# A nanobody against a LuxR family regulator, edit by edit

A tryptophan on a beta strand is the landmark of this site, which also takes in neighboring helices and proline-rich loops. The target is a LuxR family transcriptional regulator from Actinomycetes, possibly just one domain of it, and the binder is a nanobody (VHH).

Target sequence: MSVVTTSITASSTAAARTGAGPASRSVRTGAAAGRRRTYTAHTSPDVTITAAEAEFAGQFGSSPGEICGRALCDLLQASPPVRLRHRFTDLSEGRTNWFTERVTGRDGNGRDFSAVMTATAVTGPAGPAGLVILLRPLGEAPVPRPCEPTLSELDARVLEGVAGGASTVQLAARVYLSRQGVEYRVGQLLRRFEAPNRPALVARAHAMGLFAPGQWPPQVLPDFIA

Starting design: EVQLLESGGGEVQPGGSLRLSCAASGSTSGLLADSWYRQAPGKQREWVSTITRKGSTYYAESVKGRFTISRDNAKNTLYLQMSSLRAEDTAVYYCARLVRRPDLGGHAYLYWGQGTLVTVKP

A model of the two together, with the target as the first chain:
């Protein structure tokens, strides 16, 4: 209970932004709670891994240092195999800004594992900046209770702006807050969604189905707004 | 597994009307939203309309007032009523269904239909 919350926050801080894996929370290896998490990696626009959580790499019997530089499609397959390449092509050509697929990979013991993967395009001020990959292994632990967030209008507008690549200044003007107020709201969203940074927040919101699919700019579905 | 099959496309004169249908098969458990998209020749696919699980509807500006999305939950069928059709409405129309699947880790999945062609003759 309380241990899971502590370890997640410690492992998710500034290290995730730089691609350096946290070294600190190995004590929790082997715990069933760790297997219930969605694991995060970052890639370049050509879908080469540039950063990964230790737990992400661990799914493949690897470490963050070993897995960086690997093409994601060499590690994961969809059925049929070409489907995953088509999905990434759609992302790179702007036909979609996210997708979810059931994928398979091979663990460190040579056994196949199934997972659900969500890939989300990262949009920066200068355009596309790569992808965030969320990986949730299937069939290893009890399914956690679904999170069904209800967002205030303000938080929905803030989340939409972040997902669309708005800077703090642009978002402050849009929602009539100071820059500090926007940063406070983004911070609250990061904690609520257990996301270490803005790109991961957006990826988690997509994975939870909070946005209207395929719409740009992103819009939170009204069913989730109080 | 969700499967979606569009029908109702065809040729129509400007100002005419068509109703597109999207027959869905599979469970509706975890439904979040149903949507219509379209893709004109040489253009990117664009969003047209969405109806949420709770029935809220919204539309792209280019079709607002002319198109109406609806869903018959008993028949598991999504509809797009199109009226006052224009040449620029010519496209292949796709339905899509967004669901959250607890049995697959709680992630949202987006399913697509294969499309139905609407041609508005000049």
């Amino acid at each position: 209970m309380s241990v899971v919350t502590t370890s997640i926050t410690a492992s998710s801080t500034a290290a995730a932004r730089t691609g350096a894996g946290p070294a600190s929370r190995s004590v929790r290896t082997g715990a069933a709670a760790g297997r219930r998490r969605t694991y995060t990696a970052h890639t370049s626009p050509d879908v080469t891994i540039t950063a990964a959580e230790a737990e992400f790499a661990g799914q493949f019997g690897s470490s963050p240092g070993e897995i960086c530089g690997r093409a994601l499609c060499d590690l994961l397959q969809a059925s049929p195999p070409v489907r995953l390449r088509h999905r990434f092509t759609d992302l790179s050509e702007g036909r979609t800004n996210w997708f979810t697929e059931r994928v398979t990979g091979r663990d460190g013991n040579g056994r196949d594992f199934s997972a659900v993967m969500t890939a989300t395009a990262v949009t920066g001020p200068a355009g596309p900046a790569g992808l965030v990959i969320l990986l949730r292994p299937l069939g290893e632990a009890p399914v956690p209770r679904p999170c069904e967030p209800t967002l205030s209008e303000l938080d929905a507008r803030v989340l939409e702006g972040v997902a669309g690549g708005a800077s703090t200044v642009q978002l402050a003007a849009r929602v009539y807050l100071s820059r500090q107020g926007v940063e406070y709201r983004v911070g609250q969203l990061l904690r609520r969604f257990e996301a270490p940074n803005r790109p991961a927040l957006v990826a988690r919101a997509h994975a939870m189905g909070l946005f209207a699919p395929g719409q740009w700019p992103p819009q939170v579905l009204p069913d989730f707004i109080a | 597994e969700v499967q979606l099959l569009e029908s109702g496309g065809g040729e129509v004169q400007p100002g005419g009307s068509l109703r597109l249908s999207c027959a869905a098969s599979g469970s509706t458990s975890g439904l979040l939203a149903d949507s219509w998209y379209r893709q004109a020749p040489g253009k990117q696919r664009e969003w047209v309309s969405t109806i949420t699980r709770k029935g809220s509807t919204y539309y792209a500006e280019s079709v607002k007032g002319r198109f109406t999305i609806s869903r018959d939950n008993a028949k598991n069928t999504l509809y797009l009523q199109m009226s006052s059709l224009r040449a620029e409405d010519t496209a292949v129309y796709y339905c899509a269904r967004l669901v959250r699947r607890p049995d697959l880790g709680g992630h949202a999945y987006l399913y697509w239909g294969q499309g139905t062609l609407v041609t508005v003759k000049p």

All structures and outcomes here come from computation, not from experiment. Residues are numbered sequentially along each chain, not by an antibody scheme.

In the starting design, the binder's CDR3 lies against that tryptophan, target W98, and reaches target V116 and A207. CDR2 gathers around target D223, while the framework meets the target loop from P213 to Q215. Each variant is compared with the current lead, the best design up to that point.

## 1. G105L

What happens when G105L puts a leucine in place of a CDR3 glycine?

Prediction: The calculation favors this variant, and it becomes the current lead. The glycine only grazes target R136, whereas the leucine rests against target V116, R136 and L138. It probably helps by covering nonpolar surface that glycine, with no side chain, cannot reach. Elsewhere, binder L104 gains contact with target R102, binder R53 loses a backbone hydrogen bond to target D223, and binder Y58 leaves target A212.

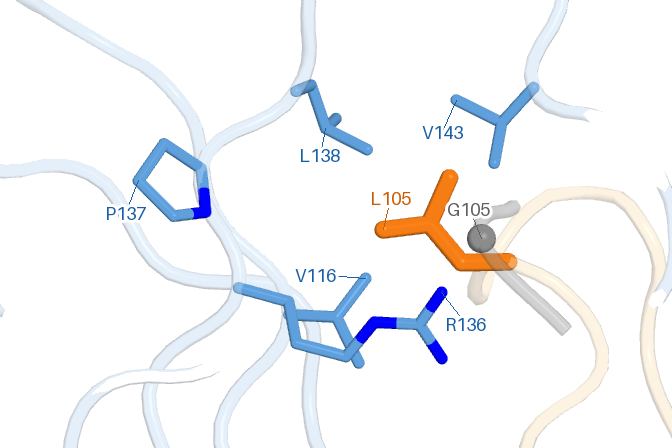
G105L, with the old residue in gray, the new side chain in orange, and target V116, R136, L138 and V143 in blue. Here and below, any dashes link polar atoms that lie close in one sampled model; a bond that most other predictions lack is treated as absent in the text.

## 2. P102Q/A108T

How does CDR3 take the paired edits P102Q/A108T?

Prediction: The pair is strongly disfavored, and the current lead stays. Binder P102 has no lasting target contact, but binder A108 sits against target W98 and shares a backbone hydrogen bond with target A207. The variant cannot be placed reliably, so its contacts are unknown. A branched threonine may crowd the alanine's niche, or losing proline may loosen the loop.

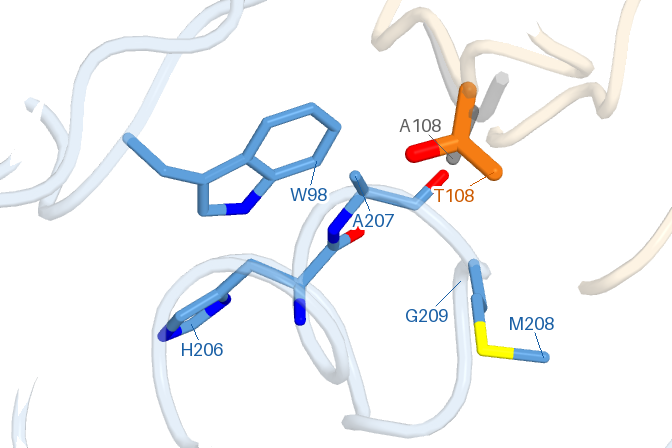
A108T, overlaid on the earlier pose beside target W98, H206, A207 and M208.

## 3. D103N

Does D103N, which swaps a CDR3 carboxylate for an amide, make a difference?

Prediction: Yes, the calculation disfavors it by a wide margin, and it is dropped. Binder D103 only brushes target R102 and V116, and the variant has no dependable pose. Such light contacts do not explain the result, though the aspartate might support the loop's shape or complement nearby positive charge.

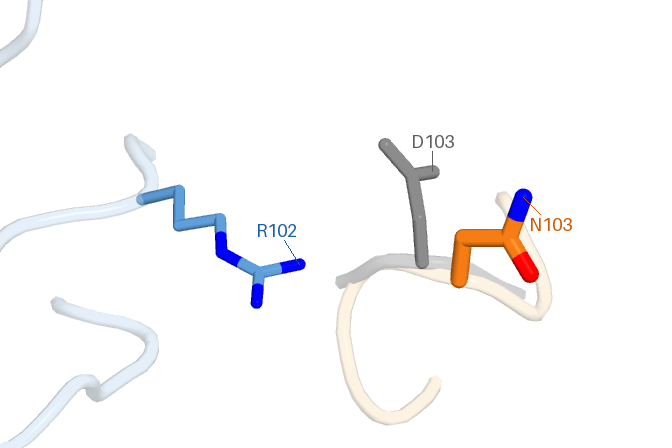
D103N, overlaid on the earlier pose near target R102.

## 4. R53Q

What follows from R53Q, arginine to glutamine in CDR2?

Prediction: This variant is heavily disfavored, so the arginine remains. In the current lead, binder R53 forms a salt bridge with target E148. With glutamine, no trustworthy arrangement of the complex emerges. A shorter, neutral side chain cannot supply that charge pairing, which is a plausible cause.

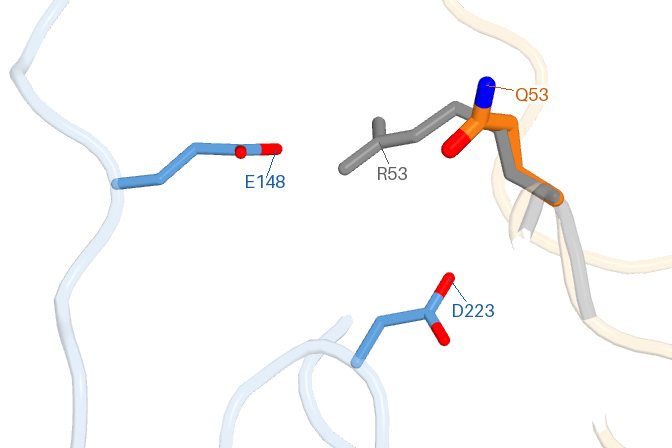
R53Q, superimposed on the earlier pose with target E148 and D223.

## 5. Y109F

What does removing a CDR3 hydroxyl through Y109F do?

Prediction: The calculation is essentially indifferent, and the current lead keeps its tyrosine. Binder Y109 makes glancing contact with target R83, R87, W98, T100 and E101, while phenylalanine settles against target T100, E101 and V116. Binder L104 also picks up target L138, but binder A108 loses its packing against target W98. The gains and the loss may cancel.

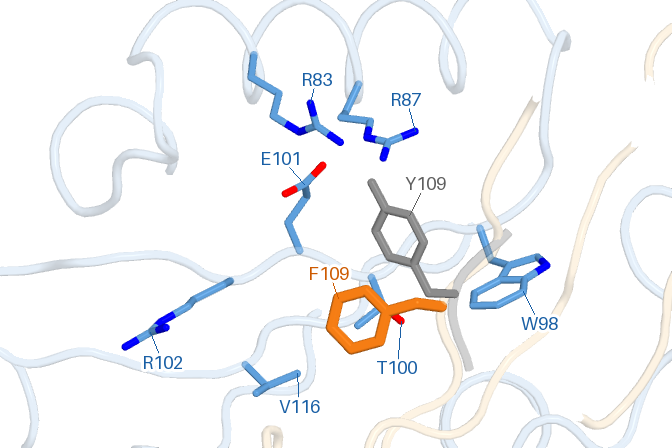
Y109F among target R83, R87, W98, T100, E101 and V116.

## 6. A108I

How does a larger nonpolar side chain fare in CDR3 with A108I?

Prediction: It is strongly disfavored by the calculation and is not kept. The alanine touches target W98 while its backbone bonds to that of target A207, and the isoleucine variant finds no convincing fit. With the two backbones so close, there is probably little room for a branched side chain. The same crowding could account for P102Q/A108T.

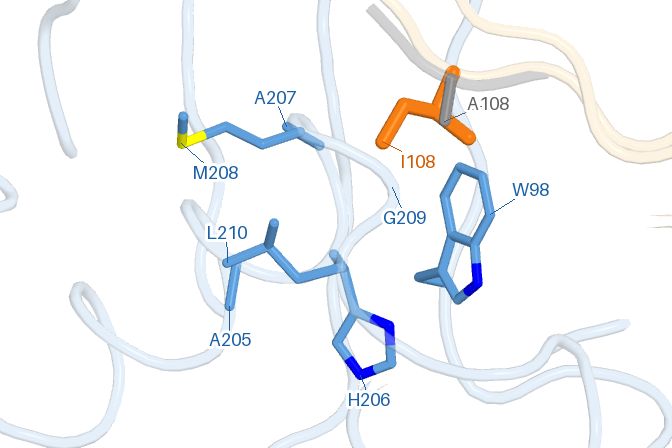
A108I, overlaid on the earlier pose with target W98 and A205 through L210.

## 7. G106Y/H107F

What comes of G106Y/H107F, which sets tyrosine and phenylalanine side by side in CDR3?

Prediction: The pair is favored, and both edits join G105L in the current lead. Binder G106 only skims target R145, but tyrosine lies along the target loop of V143, P144, R145 and P146. Binder H107 contacts target V116 and A207 and hydrogen-bonds to target R136. Phenylalanine gives up that bond, keeps the packing and extends it to target T100, T118 and R136.

Flat rings suit prolines and the nonpolar stems of arginines, so broader packing is the likely benefit. Neither edit can take the credit alone.

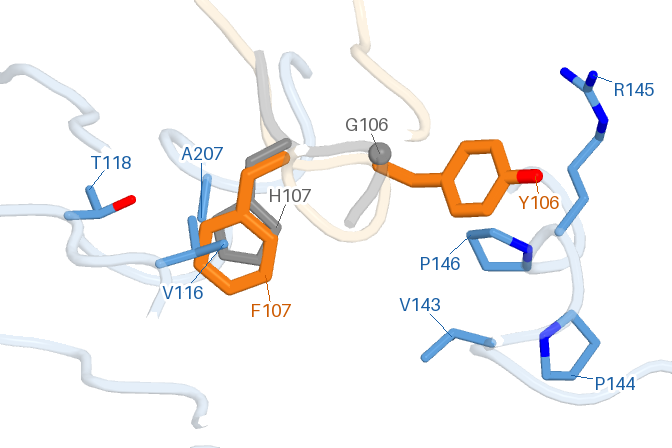
G106Y/H107F with target V116, T118, V143 through P146, and A207.

## 8. Y106K

What is the effect of Y106K, which trades the new tyrosine for lysine?

Prediction: The calculation sharply disfavors it, leaving the current lead unchanged. Binder Y106 covers target V143 through P146, whereas the lysine variant cannot be positioned with confidence. Lysine lacks the ring's broad face, and its positive charge may be unwelcome beside target R145.

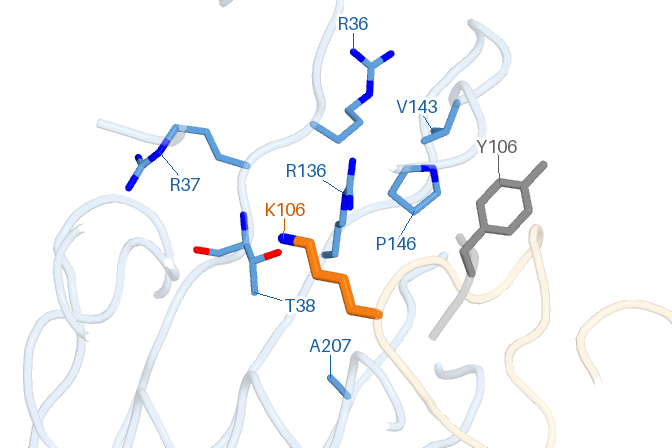
Y106K, superimposed on the earlier pose near target R36, R37, R136, V143 and P146.

## 9. Y106G/F107K

How does Y106G/F107K do, with glycine restored and a lysine next to it?

Prediction: This combination is strongly disfavored and is set aside. It removes both the ring lying on target V143 through P146 and the ring nestled among target T100, V116, T118, R136 and A207. No reliable pose results. Earlier leads managed with glycine at binder position 106, so suspicion falls on burying lysine near target R136, although that edit is not tested alone.

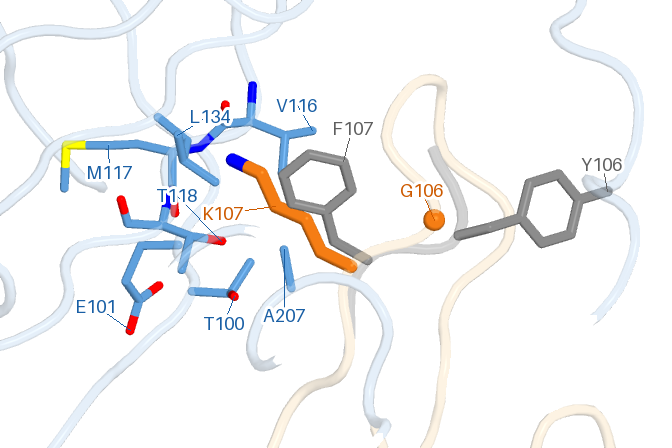
Y106G/F107K, overlaid on the earlier pose with target T100, V116, T118 and A207.

## 10. Y109T

What happens when Y109T replaces a CDR3 tyrosine with the smaller threonine?

Prediction: By a large margin, the variant is disfavored, and the tyrosine stays. In the current lead, binder Y109 hydrogen-bonds to target R87 and leans on target T100. Threonine holds no steady contact, the binder shifts position, and binder A108 parts from target W98. Since phenylalanine is tolerated here in an earlier lead, the ring seems to matter more than the hydroxyl.

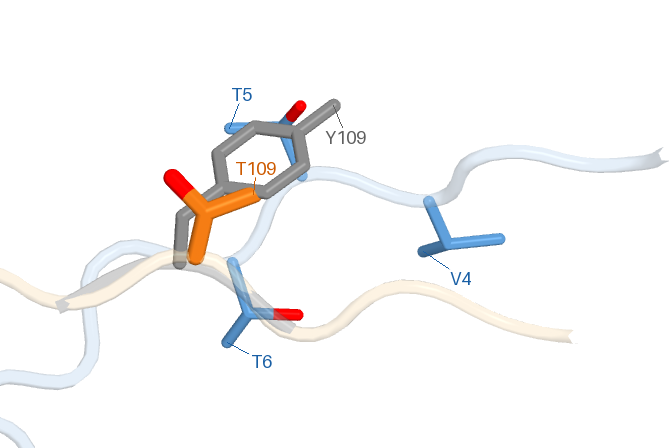
Y109T, with the earlier binder overlaid on the variant's pose near target V4, T5 and T6.

## 11. K54R/Y106G

Where does K54R/Y106G, with one edit in CDR2 and one in CDR3, leave the design?

Prediction: The calculation disfavors it, and neither edit is carried forward. Arginine at binder position 54 keeps the lysine's packing and backbone hydrogen bond with target D223. Glycine at binder position 106 gives up target V143 through P146 and merely grazes target A207. Binder Y37 also loses a hydrogen bond to the backbone of target G214.

The missing ring is the likelier cause, though the edits are not separated. The setback is smaller than with Y106G/F107K, which adds to the case against lysine at position 107.

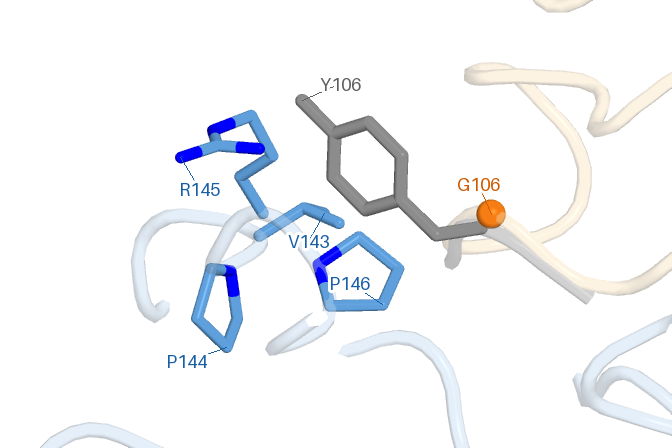
Y106G beside target V143, P144, R145 and P146.

## 12. R100Y

What does R100Y, arginine to tyrosine in CDR3, bring?

Prediction: It is heavily disfavored, and the current lead stands. Binder R100 makes a salt bridge with target E148 and a hydrogen bond to the backbone of target M208, while the variant's placement is too uncertain to assign contacts. As with R53Q, a positive partner of target E148 is gone, suggesting that charge pairing matters here.

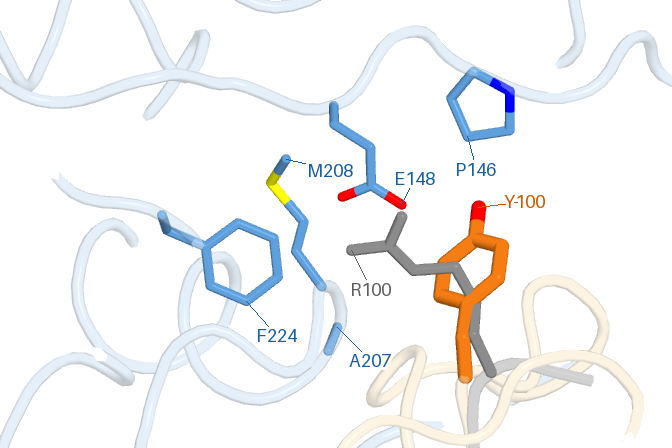
R100Y, superimposed on the earlier pose with target P146, E148, M208 and F224.

## 13. D103W

How does the design respond to D103W, which places a tryptophan in CDR3?

Prediction: The calculation strongly disfavors the edit, so aspartate is retained. Binder D103 has only faint contact with target R102 and L138, and the variant yields no credible pose. Again the contacts offer little explanation. Both a similarly sized amide and a bulky ring fare badly, which points to a role for the carboxylate itself.

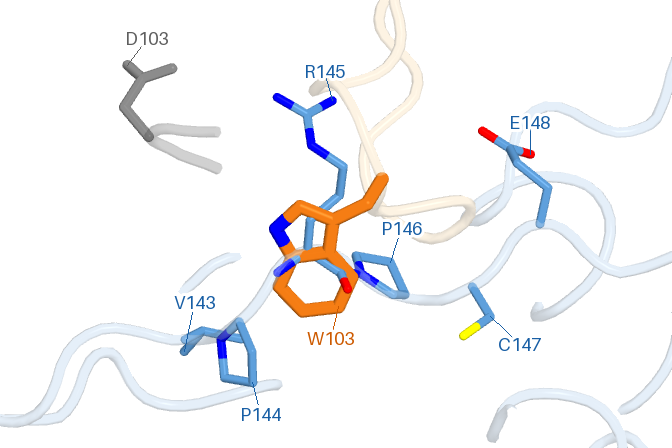
D103W, overlaid on the earlier pose alongside target V143 through E148.

## 14. L104E

What results when L104E turns a CDR3 leucine into glutamate?

Prediction: The variant is disfavored and is not adopted. Binder L104 lies against target R102 and V116. Glutamate keeps the V116 contact and forms a salt bridge with R102, while binder L98 and F107 gain contact with target G209 and T38, respectively.

However, binder R101 now sits near the like charge of target R102, and binder L105 loses its packing with target V116, L138 and V143. The new salt bridge apparently does not repay the disturbance around it.

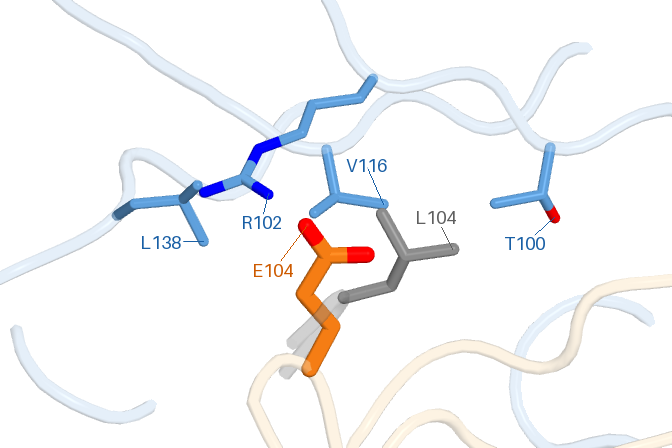
L104E with target T100, R102, V116 and L138.

## 15. T52S

Does T52S, which removes a methyl group in CDR2, change anything?

Prediction: Yes, it is favored by the calculation and enters the current lead. Threonine and serine both hydrogen-bond to target D223, so the contacts do not reveal why. The smaller serine may let the hydroxyl approach the carboxylate more comfortably.

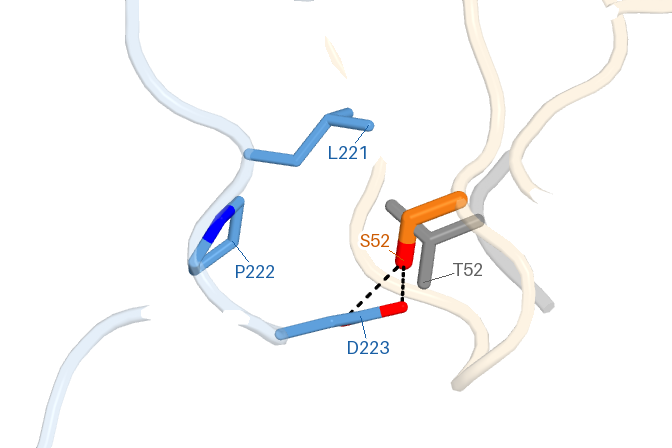
T52S next to target L221, P222 and D223.

## What does this target want from a binder?

The best design overall carries T52S/G105L/G106Y/H107F. The calculation strongly favors it over the start, and its interface is predicted with confidence.

Final design: EVQLLESGGGEVQPGGSLRLSCAASGSTSGLLADSWYRQAPGKQREWVSTISRKGSTYYAESVKGRFTISRDNAKNTLYLQMSSLRAEDTAVYYCARLVRRPDLLYFAYLYWGQGTLVTVKP

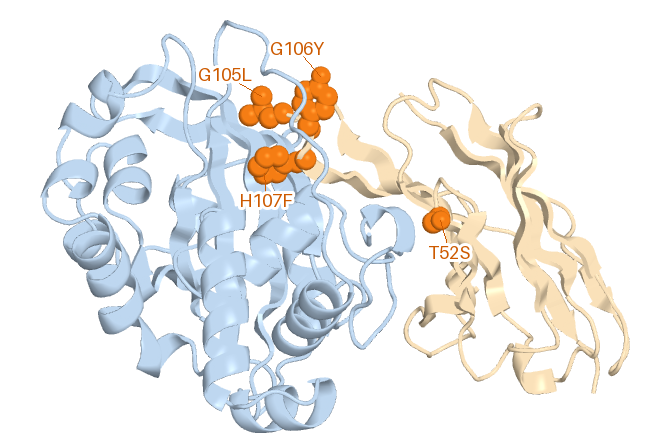
The final complex, with the target in pale blue, the binder in pale orange, and side chains that differ from the start as orange spheres.

The predictions favor a broad, mostly nonpolar CDR3 surface. Binder L104 and L105 cover the area around target V116, Y106 lines the target loop from V143 to P146, and F107 sits between the target's strands and A207. Beside them, the preference is for a small alanine at binder position 108, against target W98, and an aromatic ring at 109.

Among polar residues, the predictions favor arginines at binder positions 53 and 100 facing target E148, serine at 52 facing target D223, and aspartate at 103 despite its sparse contacts. Binder Y37, W47, L98 and L110 hold the target loop from P213 to Q215 in the model, though no variant tests them.

The changes to avoid, by these predictions, are charged side chains at binder positions 104, 106 and 107, branched ones at 108, loss of the rings at 106 and 109, and loss of the charges at 53, 100 and 103.